Engineer: The target is a cupin domain-containing protein from Streptomycetaceae: MPVVQTITLAPGDDTGWHFHPGRVDVVVLSGTLTRTLHDGRIEVSHAGDSLVELGGPAYIHVGHNRGTVPVVLVATYEAPEGCPLAVPVTEPEWIRSGAERCED

The starting minibinder is: MITEEEFKANAIAFLSWLSRLKRLLRELRRASKSGNSPKARRIRRMIAQILEYLRLALNYMKAYIKQKKKKKKKR

Predicted starting complex, target first:
């Protein structure tokens, strides 16, 4: 049975880097969600947009509210039995190190 | 349920992270010639992260295999 949660991010907040054990379908109800994906891509989702997050550590990501109003999301989780809805991970230094080229 | 698509993506990620680990190990050897520099410390942090991700990917793939064994027993 899927789990449905409403998530609110205050301005300036983030989800922390994580992955989901199973697929998650997300709808943005208000605000603008900025996500950095496992490959360093940035995806911006606005109120009314929907998106899918596939399961597994290959799909680590982080969500940020870089705006000035709350971001409200509705997430529907298909986590495997016995698994948490999300697994936090350490921020990948090489993705943030897209600026690493500047350090050399 | 973990899908075959997800399993394959995580297997590909595992190989990619292993490749990055090999590069980071070479970079660490080079950076460590100057002692424990800020760059060497950063590379060590990245190596630790890669090891964490490799472990997570292995566990995920093992969960998929276990999941498939359960489905075969139900048949």
């Amino acid at each position: 049975m899927p789990v449905v949660q409403t998530i609110t991010l205050a301005p300036g907040d983030d989800t922390g880097w994580h992955f989901h054990p199973g697929r998650v379908d997300v709808v943005v109800l208000s605000g603008t969600l900025t996500r950095t994906l496992h490959d360093g891509r940035i995806e911006v989702s606005h109120a009314g947009d929907s998106l899918v997050e596939l399961g597994g550590p290959a799909y680590i990501h982080v969500g940020h509210n870089r705006g000035t109003v709350p971001v409200v999301l509705v997430a529907t989780y298909e986590a495997p039995e016995g698994c948490p809805l999300a697994v936090p991970v350490t921020e990948p230094e090489w993705i943030r190190s897209g600026a690493e080229r500047c350090e050399d | 349920m973990i899908t075959e698509e997800e399993f394959k993506a995580n297997a590909i990620a595992f190989l990619s992270w292993l490749s990055r680990l090999k590069r980071l190990l070479r970079e660490l050897r080079r950076a460590s010639k100057s002692g424990n520099s800020p760059k060497a410390r950063r590379i060590r942090r990245m190596i630790a992260q890669i090891l964490e991700y490799l472990r997570l990917a292995l566990n995920y793939m093992k969960a998929y295999i276990k999941q498939k064994k359960k489905k075969k027993k139900k048949r």

How does it sit?

Analyst: Its two helices lie against a site made mostly of loops. The first meets target Gly55 through Tyr59, while the second runs from target Glu93 and Trp94 toward Phe19 and Pro21. All structures and binding effects here are computed, not measured.

Engineer: What do the binder mutations Arg42Thr, Tyr53Leu and Tyr60Phe do?

Analyst: Arg42 forms a salt bridge with target Glu93. Tyr53 and Tyr60 hydrogen-bond to the target backbone, at Thr90 and at Pro21 and Gly56 respectively. Predicted affinity increases, making this the parent sequence. Leu53 keeps target Trp94 and Phe60 keeps Gly55 through Pro57, but those polar bonds disappear, so the contacts don't explain the gain.

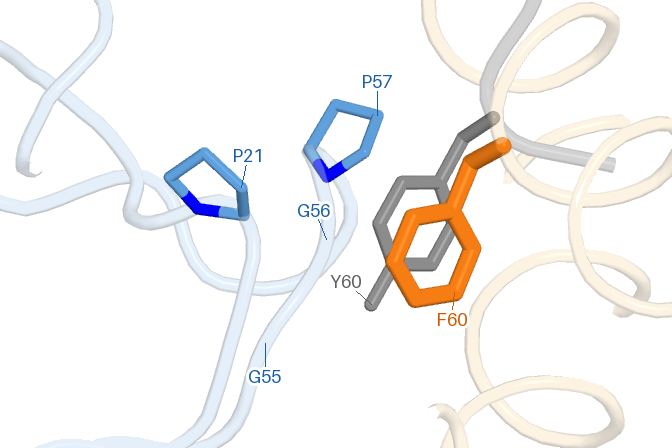
Tyr60Phe near target Pro21 and Gly55 through Pro57, with the old side chain gray, the new orange and target residues blue. In every panel, a dashed line is a polar contact in that particular model; the discussion ignores those that don't recur across predictions.

Engineer: And Arg20Tyr, Ile50Met and Phe60Leu?

Analyst: Arg20 grazes target Trp94, Ile50 rests against it, and Phe60 covers Gly55 through Pro57. The variant is predicted to bind far worse, with no reliable placement. Leucine may cover the glycines' exposed backbone less well than a flat ring.

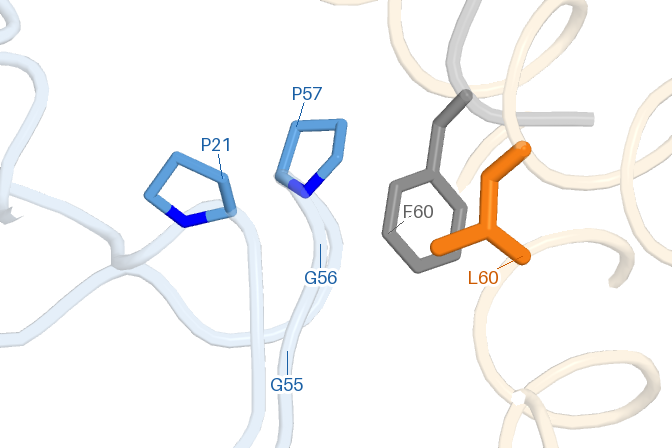
Phe60Leu near target Pro21 and Gly55 through Pro57.

Engineer: What about Trp17Phe, Leu56Trp and Lys71Leu?

Analyst: Trp17 contacts target Pro57 and Ala58, Leu56 contacts Phe19 and Pro57, and Lys71 has no steady partner. Predicted binding is greatly improved, and all three carry forward. The binder shifts, losing its Arg45 salt bridge, and Phe17 keeps target Pro57. Trp56 adds target Pro21, Cys83, Pro84 and Val87. Its broad ring plausibly fills a hydrophobic hollow, though no step isolates it.

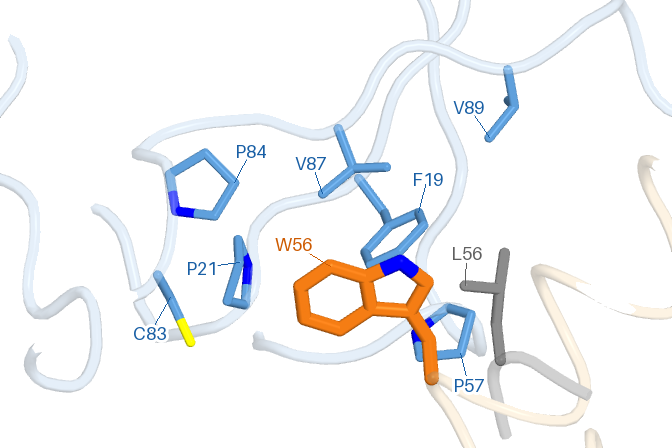
Leu56Trp among target Phe19, Pro21, Pro57, Cys83, Pro84 and Val87.

Engineer: Next come Asn10Thr, Ala13Tyr and Ala57Phe.

Analyst: Asn10 hydrogen-bonds to the backbone of target Gly55 and Ala58, Ala13 meets Ala58, and Ala57 brushes Pro57. Predicted affinity decreases sharply, and no dependable pose emerges. Threonine may not reproduce the amide's bonds, and the rings may crowd the loop.

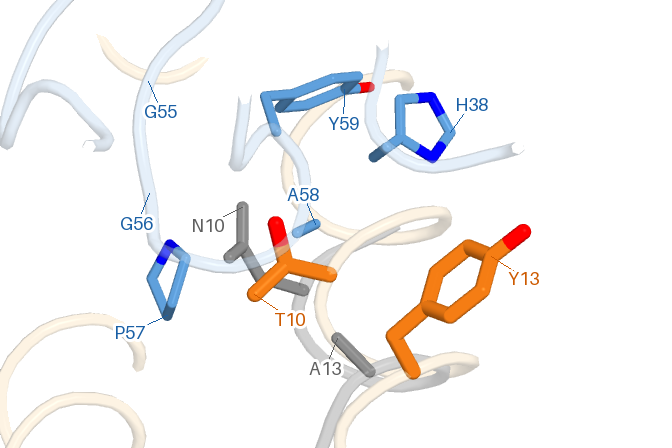
Asn10Thr and Ala13Tyr overlaid on the parent's pose, near target Gly55 through Tyr59.

Engineer: How do Glu5Asp, Arg20Glu and Leu24Asp fare?

Analyst: Glu5 skims target Leu54 and Tyr59, Arg20 lies against Trp94, and Leu24 grazes Glu93. This step is predicted to impair binding severely, leaving the pose uncertain. New acids near target Glu93 could be repelled.

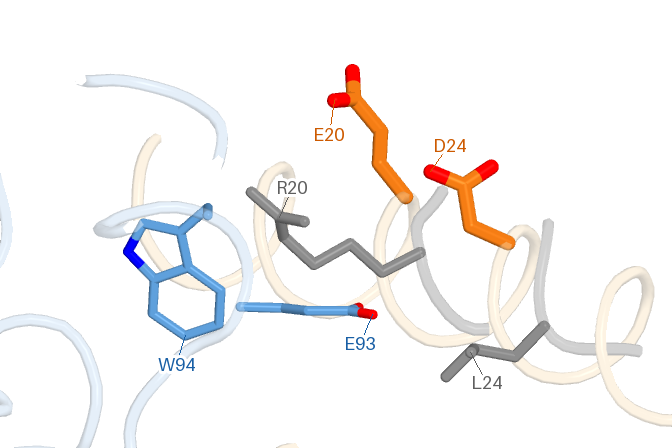
Arg20Glu and Leu24Asp overlaid on the parent's pose, near target Glu93 and Trp94.

Engineer: Consider Ala9Ser, Arg20Tyr and Gln49Ala.

Analyst: Ala9 touches target Tyr59, Arg20 touches Trp94, and Gln49 meets Val89 and hydrogen-bonds to Thr90. Predicted binding is greatly reduced. The binder shifts and none of the new residues holds a steady contact. Alanine cannot supply a side-chain hydrogen bond, which may contribute.

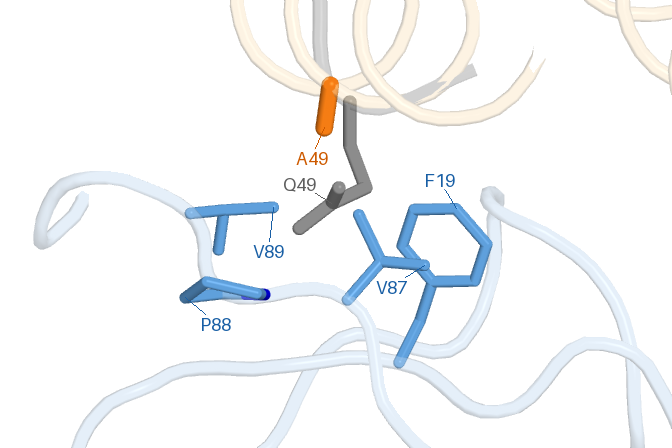
Gln49Ala with the parent overlaid on the new pose, near target Phe19 and Val87 through Val89.

Engineer: What happens with Ala9Val, Leu24Lys, Gln49Arg and Leu53Tyr?

Analyst: Ala9, Leu24 and Gln49 sit by target Tyr59, Glu93 and Thr90 respectively, and Leu53 now nestles against Phe19 and Ile60. The design is predicted to bind much worse and has no trustworthy pose. Tyrosine might no longer fit beside binder Trp56.

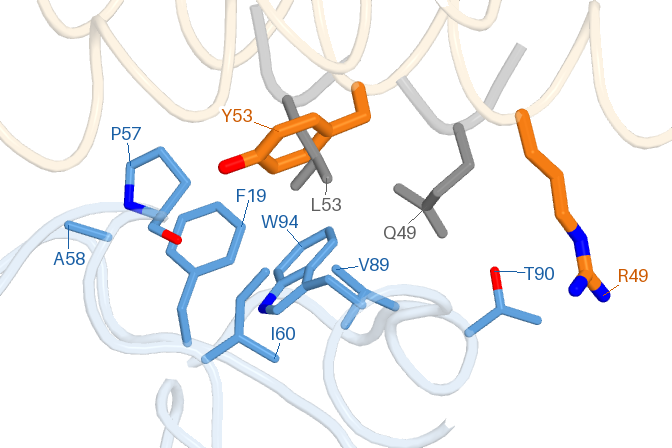
Leu53Tyr and Gln49Arg overlaid on the parent's pose, near target Phe19, Ile60, Val89 and Thr90.

Engineer: And Glu5Lys, Glu6Tyr and Arg20Val?

Analyst: Glu5 is peripheral, Glu6 contacts target Leu54 and bonds to the Gly55 backbone, and Arg20 meets Trp94. Predicted affinity decreases steeply. The binder sits differently, with Tyr6 on target Pro88 through Thr90 and Val20 on Gly82. Losing the Glu6 bond may help unseat the first helix.

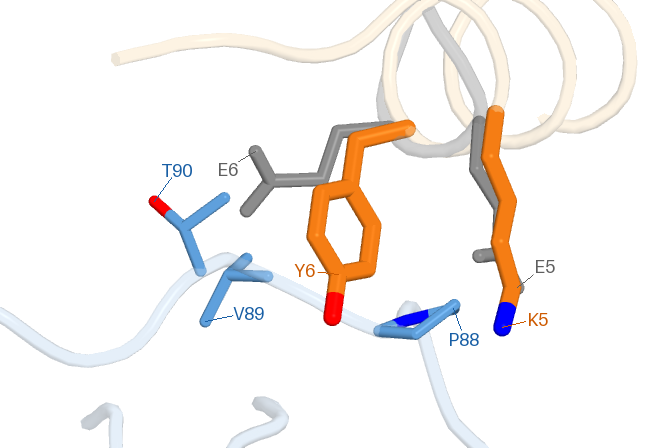
Glu6Tyr and Glu5Lys with the parent overlaid on the new pose, near target Pro88 through Thr90.

Engineer: What of Glu5Ile, Leu53Tyr and Ala57Val?

Analyst: Glu5 skims target Leu54 and Tyr59, Leu53 meets Phe19 and Ile60, and Ala57 brushes Pro57. They are predicted to impair binding greatly, and placement is unreliable. Extra bulk on the second helix could be responsible.

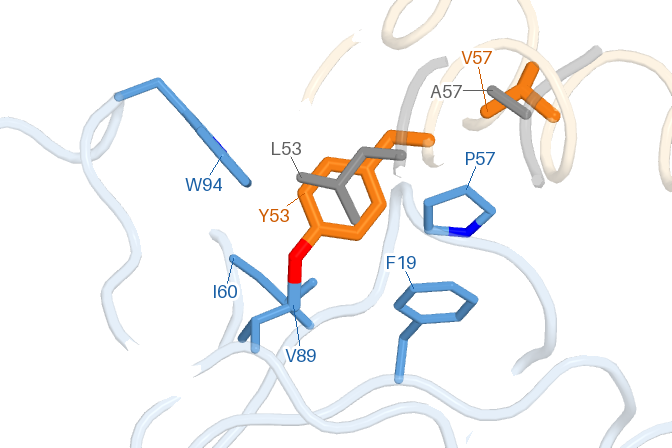
Leu53Tyr and Ala57Val near target Phe19, Pro57 and Ile60.

Engineer: How about Ala9Val, Leu24Phe and Phe60Leu?

Analyst: Ala9 contacts target Tyr59, Leu24 grazes Glu93, and Phe60 covers Gly55 and Gly56. Predicted binding is sharply reduced. Val9 keeps its partner, Phe24 has none, and Leu60 only skims the glycines. Although binder Leu53 and Ala57 gain target Pro57, this again suggests a ring suits position 60.

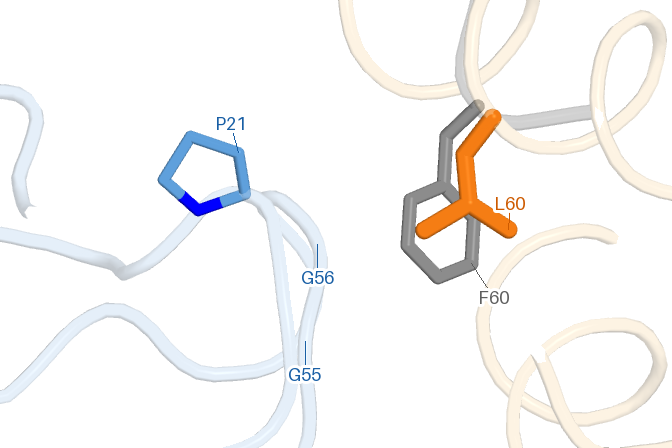
Phe60Leu near target Pro21, Gly55 and Gly56.

Engineer: Take Arg20Glu, Met46Gln and Gln49Leu.

Analyst: Arg20 rests on target Trp94, Met46 rests on Glu93, and Gln49 bonds to Thr90. Predicted affinity decreases. Glu20 and Gln46 lack steady contacts, Leu49 merely brushes target Thr90, and Leu53 loses target Ile60. Fewer polar and nonpolar contacts probably add up.

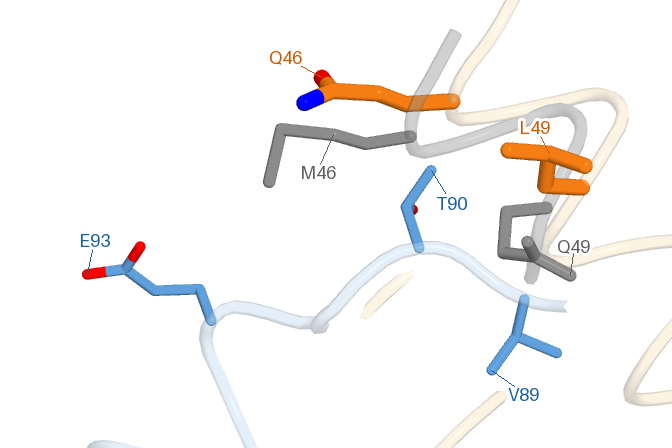
Gln49Leu and Met46Gln near target Val89, Thr90 and Glu93.

Engineer: What do Ser16Phe, Thr42Arg, Gln49Asp and Lys74Asn do?

Analyst: Only Gln49 has steady partners, target Val89 and Thr90. The variant is predicted to bind better and becomes the parent sequence. Phe16 reaches target Trp94, as does Ile50 again, and Asp49 keeps a hydrogen bond to Thr90. Arg42 and Asn74 hold no steady contact. Enclosing the tryptophan's ring is a plausible, unisolated cause.

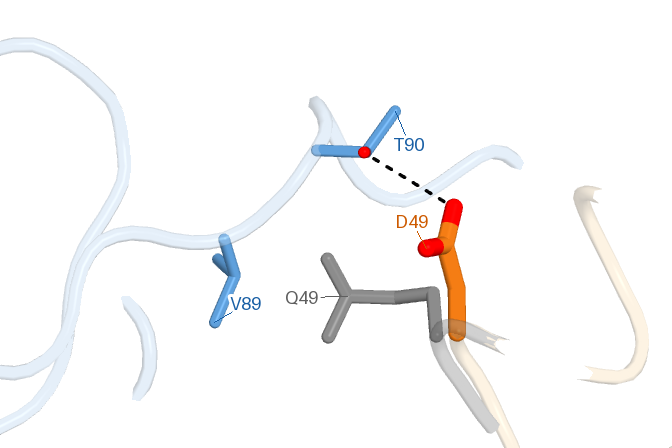
Gln49Asp near target Val89 and Thr90.

Engineer: And Met1Phe, Asn10Ser and Phe17Gly?

Analyst: Met1's backbone bonds to target Glu78, Asn10 bonds to Gly55 and Ala58, and Phe17 touches Pro57 and Trp94. Predicted binding is heavily reduced, with no credible pose. Serine may be too short for those bonds, while glycine removes a ring and tends to weaken helices.

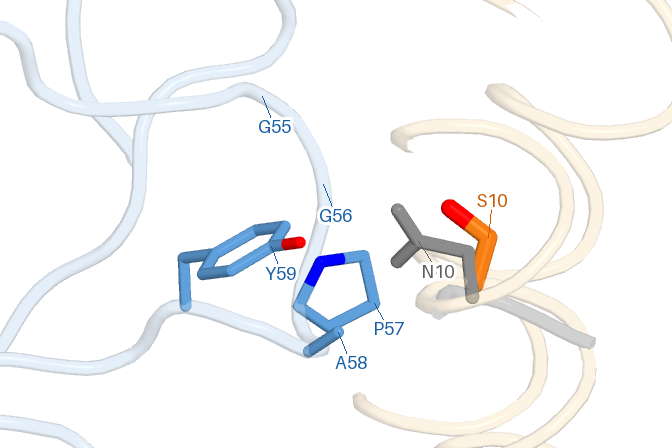
Asn10Ser overlaid on the parent's pose, near target Gly55 through Tyr59.

Engineer: What about Phe16Ser, Ile50Thr and Leu53Tyr?

Analyst: All three old residues contact target Trp94, and Leu53 also meets Phe19 and Ile60. Predicted affinity decreases greatly. Ser16 and Thr50 have no steady partners, and Tyr53 meets target Val89 instead. Dismantling the hydrophobic cluster around target Trp94 is the likely reason.

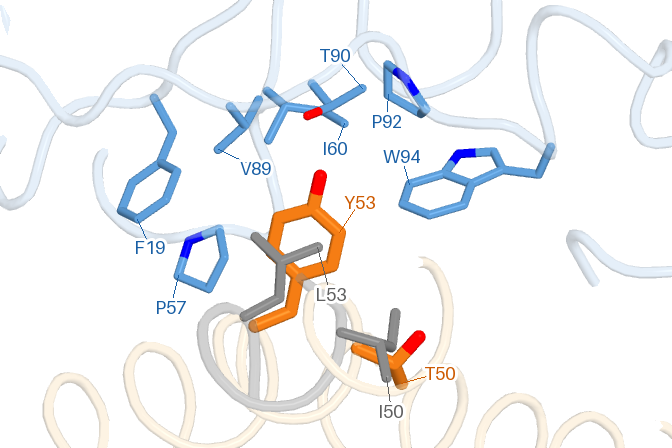
Leu53Tyr and Ile50Thr near target Phe19, Ile60, Val89 and Trp94.

Engineer: How do Asn10Ile, Ser19Tyr, Trp56Leu and Ala57Phe fare?

Analyst: Asn10 bonds to the target's glycine loop, Ser19 has no steady partner, Trp56 fills the hollow by target Phe19, and Ala57 grazes Pro57. The result is predicted to bind far worse, without a reliable pose. Losing both the amide and the broad ring probably removes two anchors.

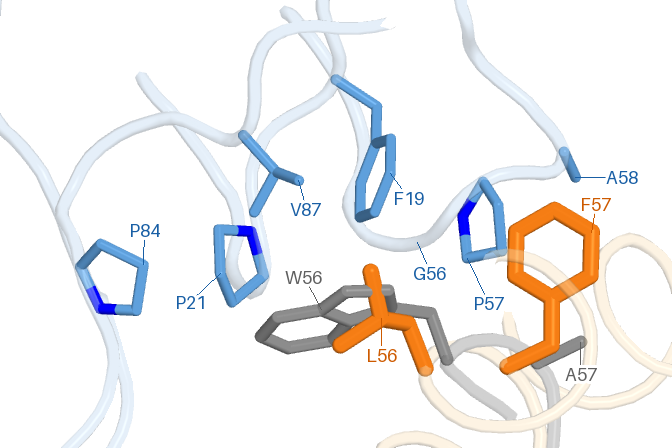
Trp56Leu and Ala57Phe overlaid on the parent's pose, near target Phe19, Pro21, Pro57 and Pro84.

Engineer: Consider Glu6Leu, Arg20Ile, Met46Phe and Phe60Met.

Analyst: Glu6 bonds to target Gly55, Arg20 now forms a salt bridge with Glu93, Met46 brushes Glu93, and Phe60 covers the glycines. This is predicted to impair binding strongly, and the pose is doubtful. Nonpolar side chains cannot replace those polar bonds, which may be part of the cost.

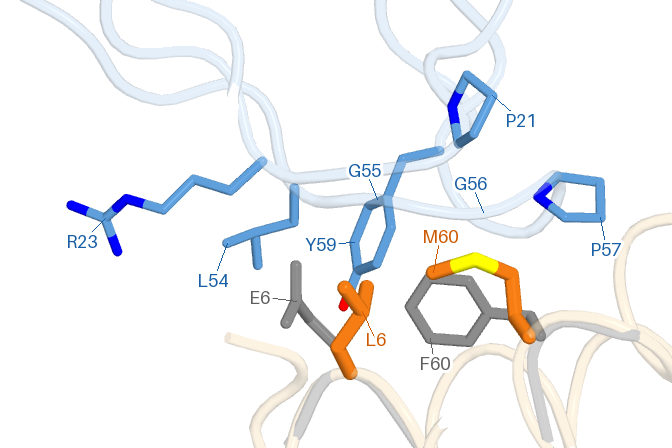
Glu6Leu and Phe60Met overlaid on the parent's pose, near target Pro21 and Leu54 through Pro57.

Engineer: And Met1Gln, Glu6Asp, Phe17Ile and Arg26Lys?

Analyst: Met1 bonds to target Glu78, Glu6 meets Leu54 and Gly55, Phe17 touches Pro57 and Trp94, and Arg26 has no steady partner. Predicted binding is much reduced. Asp6 keeps its contacts and adds a salt bridge to target Arg23. However, Gln1 loses its bond, Ile17 trades target Pro57 for Ala58, and Trp56 loses target Pro21. Disturbed packing may outweigh the new bridge.

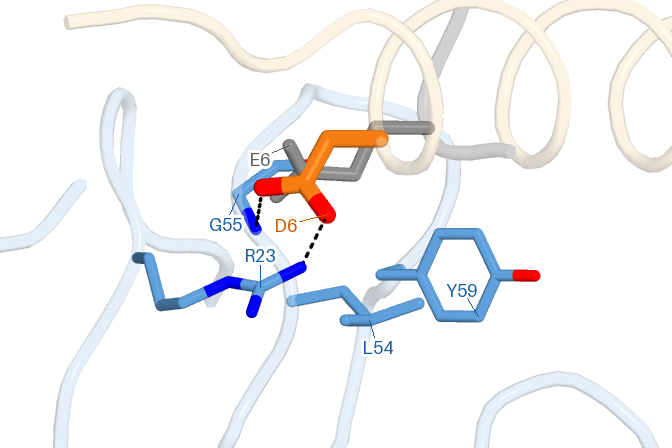
Glu6Asp near target Arg23, Leu54, Gly55 and Tyr59.

Engineer: Which design is best overall?

Analyst: The parent sequence from the Ser16Phe step, predicted to bind far better than the start: MITEEEFKANAIAFLFFLSRLKRLLRELRRASKSGNSPKARRIRRMIADILELLRWALNFMKAYIKQKKKLKKNR

It carries Ser16Phe, Trp17Phe, Gln49Asp, Tyr53Leu, Leu56Trp, Tyr60Phe, Lys71Leu and Lys74Asn, with Arg42 restored. Its interface is confidently predicted.

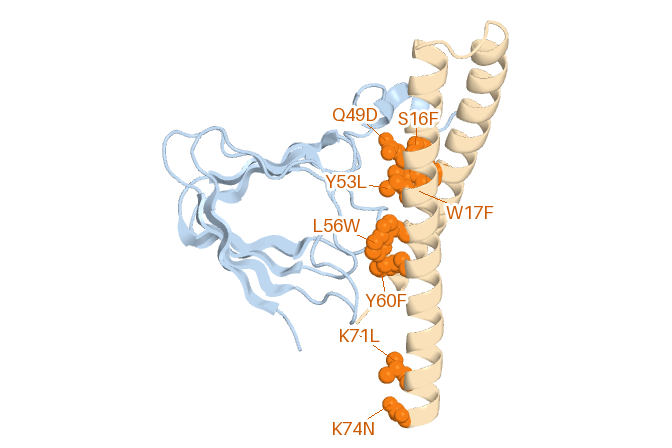
The final complex, with the target pale blue, the binder pale orange and side chains differing from the start as orange spheres.

Engineer: So what does this target want?

Analyst: Mutations come in groups, so individual roles are inferred. The predictions favor binder Trp56 in the hollow by target Phe19 and Pro21, and hydrophobic Phe16, Phe17, Ile50 and Leu53 around target Trp94. Along target Gly55 through Tyr59, they favor backbone hydrogen bonds from binder Glu6 and Asn10, small residues at 9, 13 and 57, and a flat ring at 60. Binder Arg20 suits target Glu93, and a hydrogen-bonding side chain at 49 suits target Thr90. They disfavor acids at binder positions 20 and 24, tyrosine at 53, bulk crowding the glycine loop, and smaller or polar replacements in the hydrophobic cluster.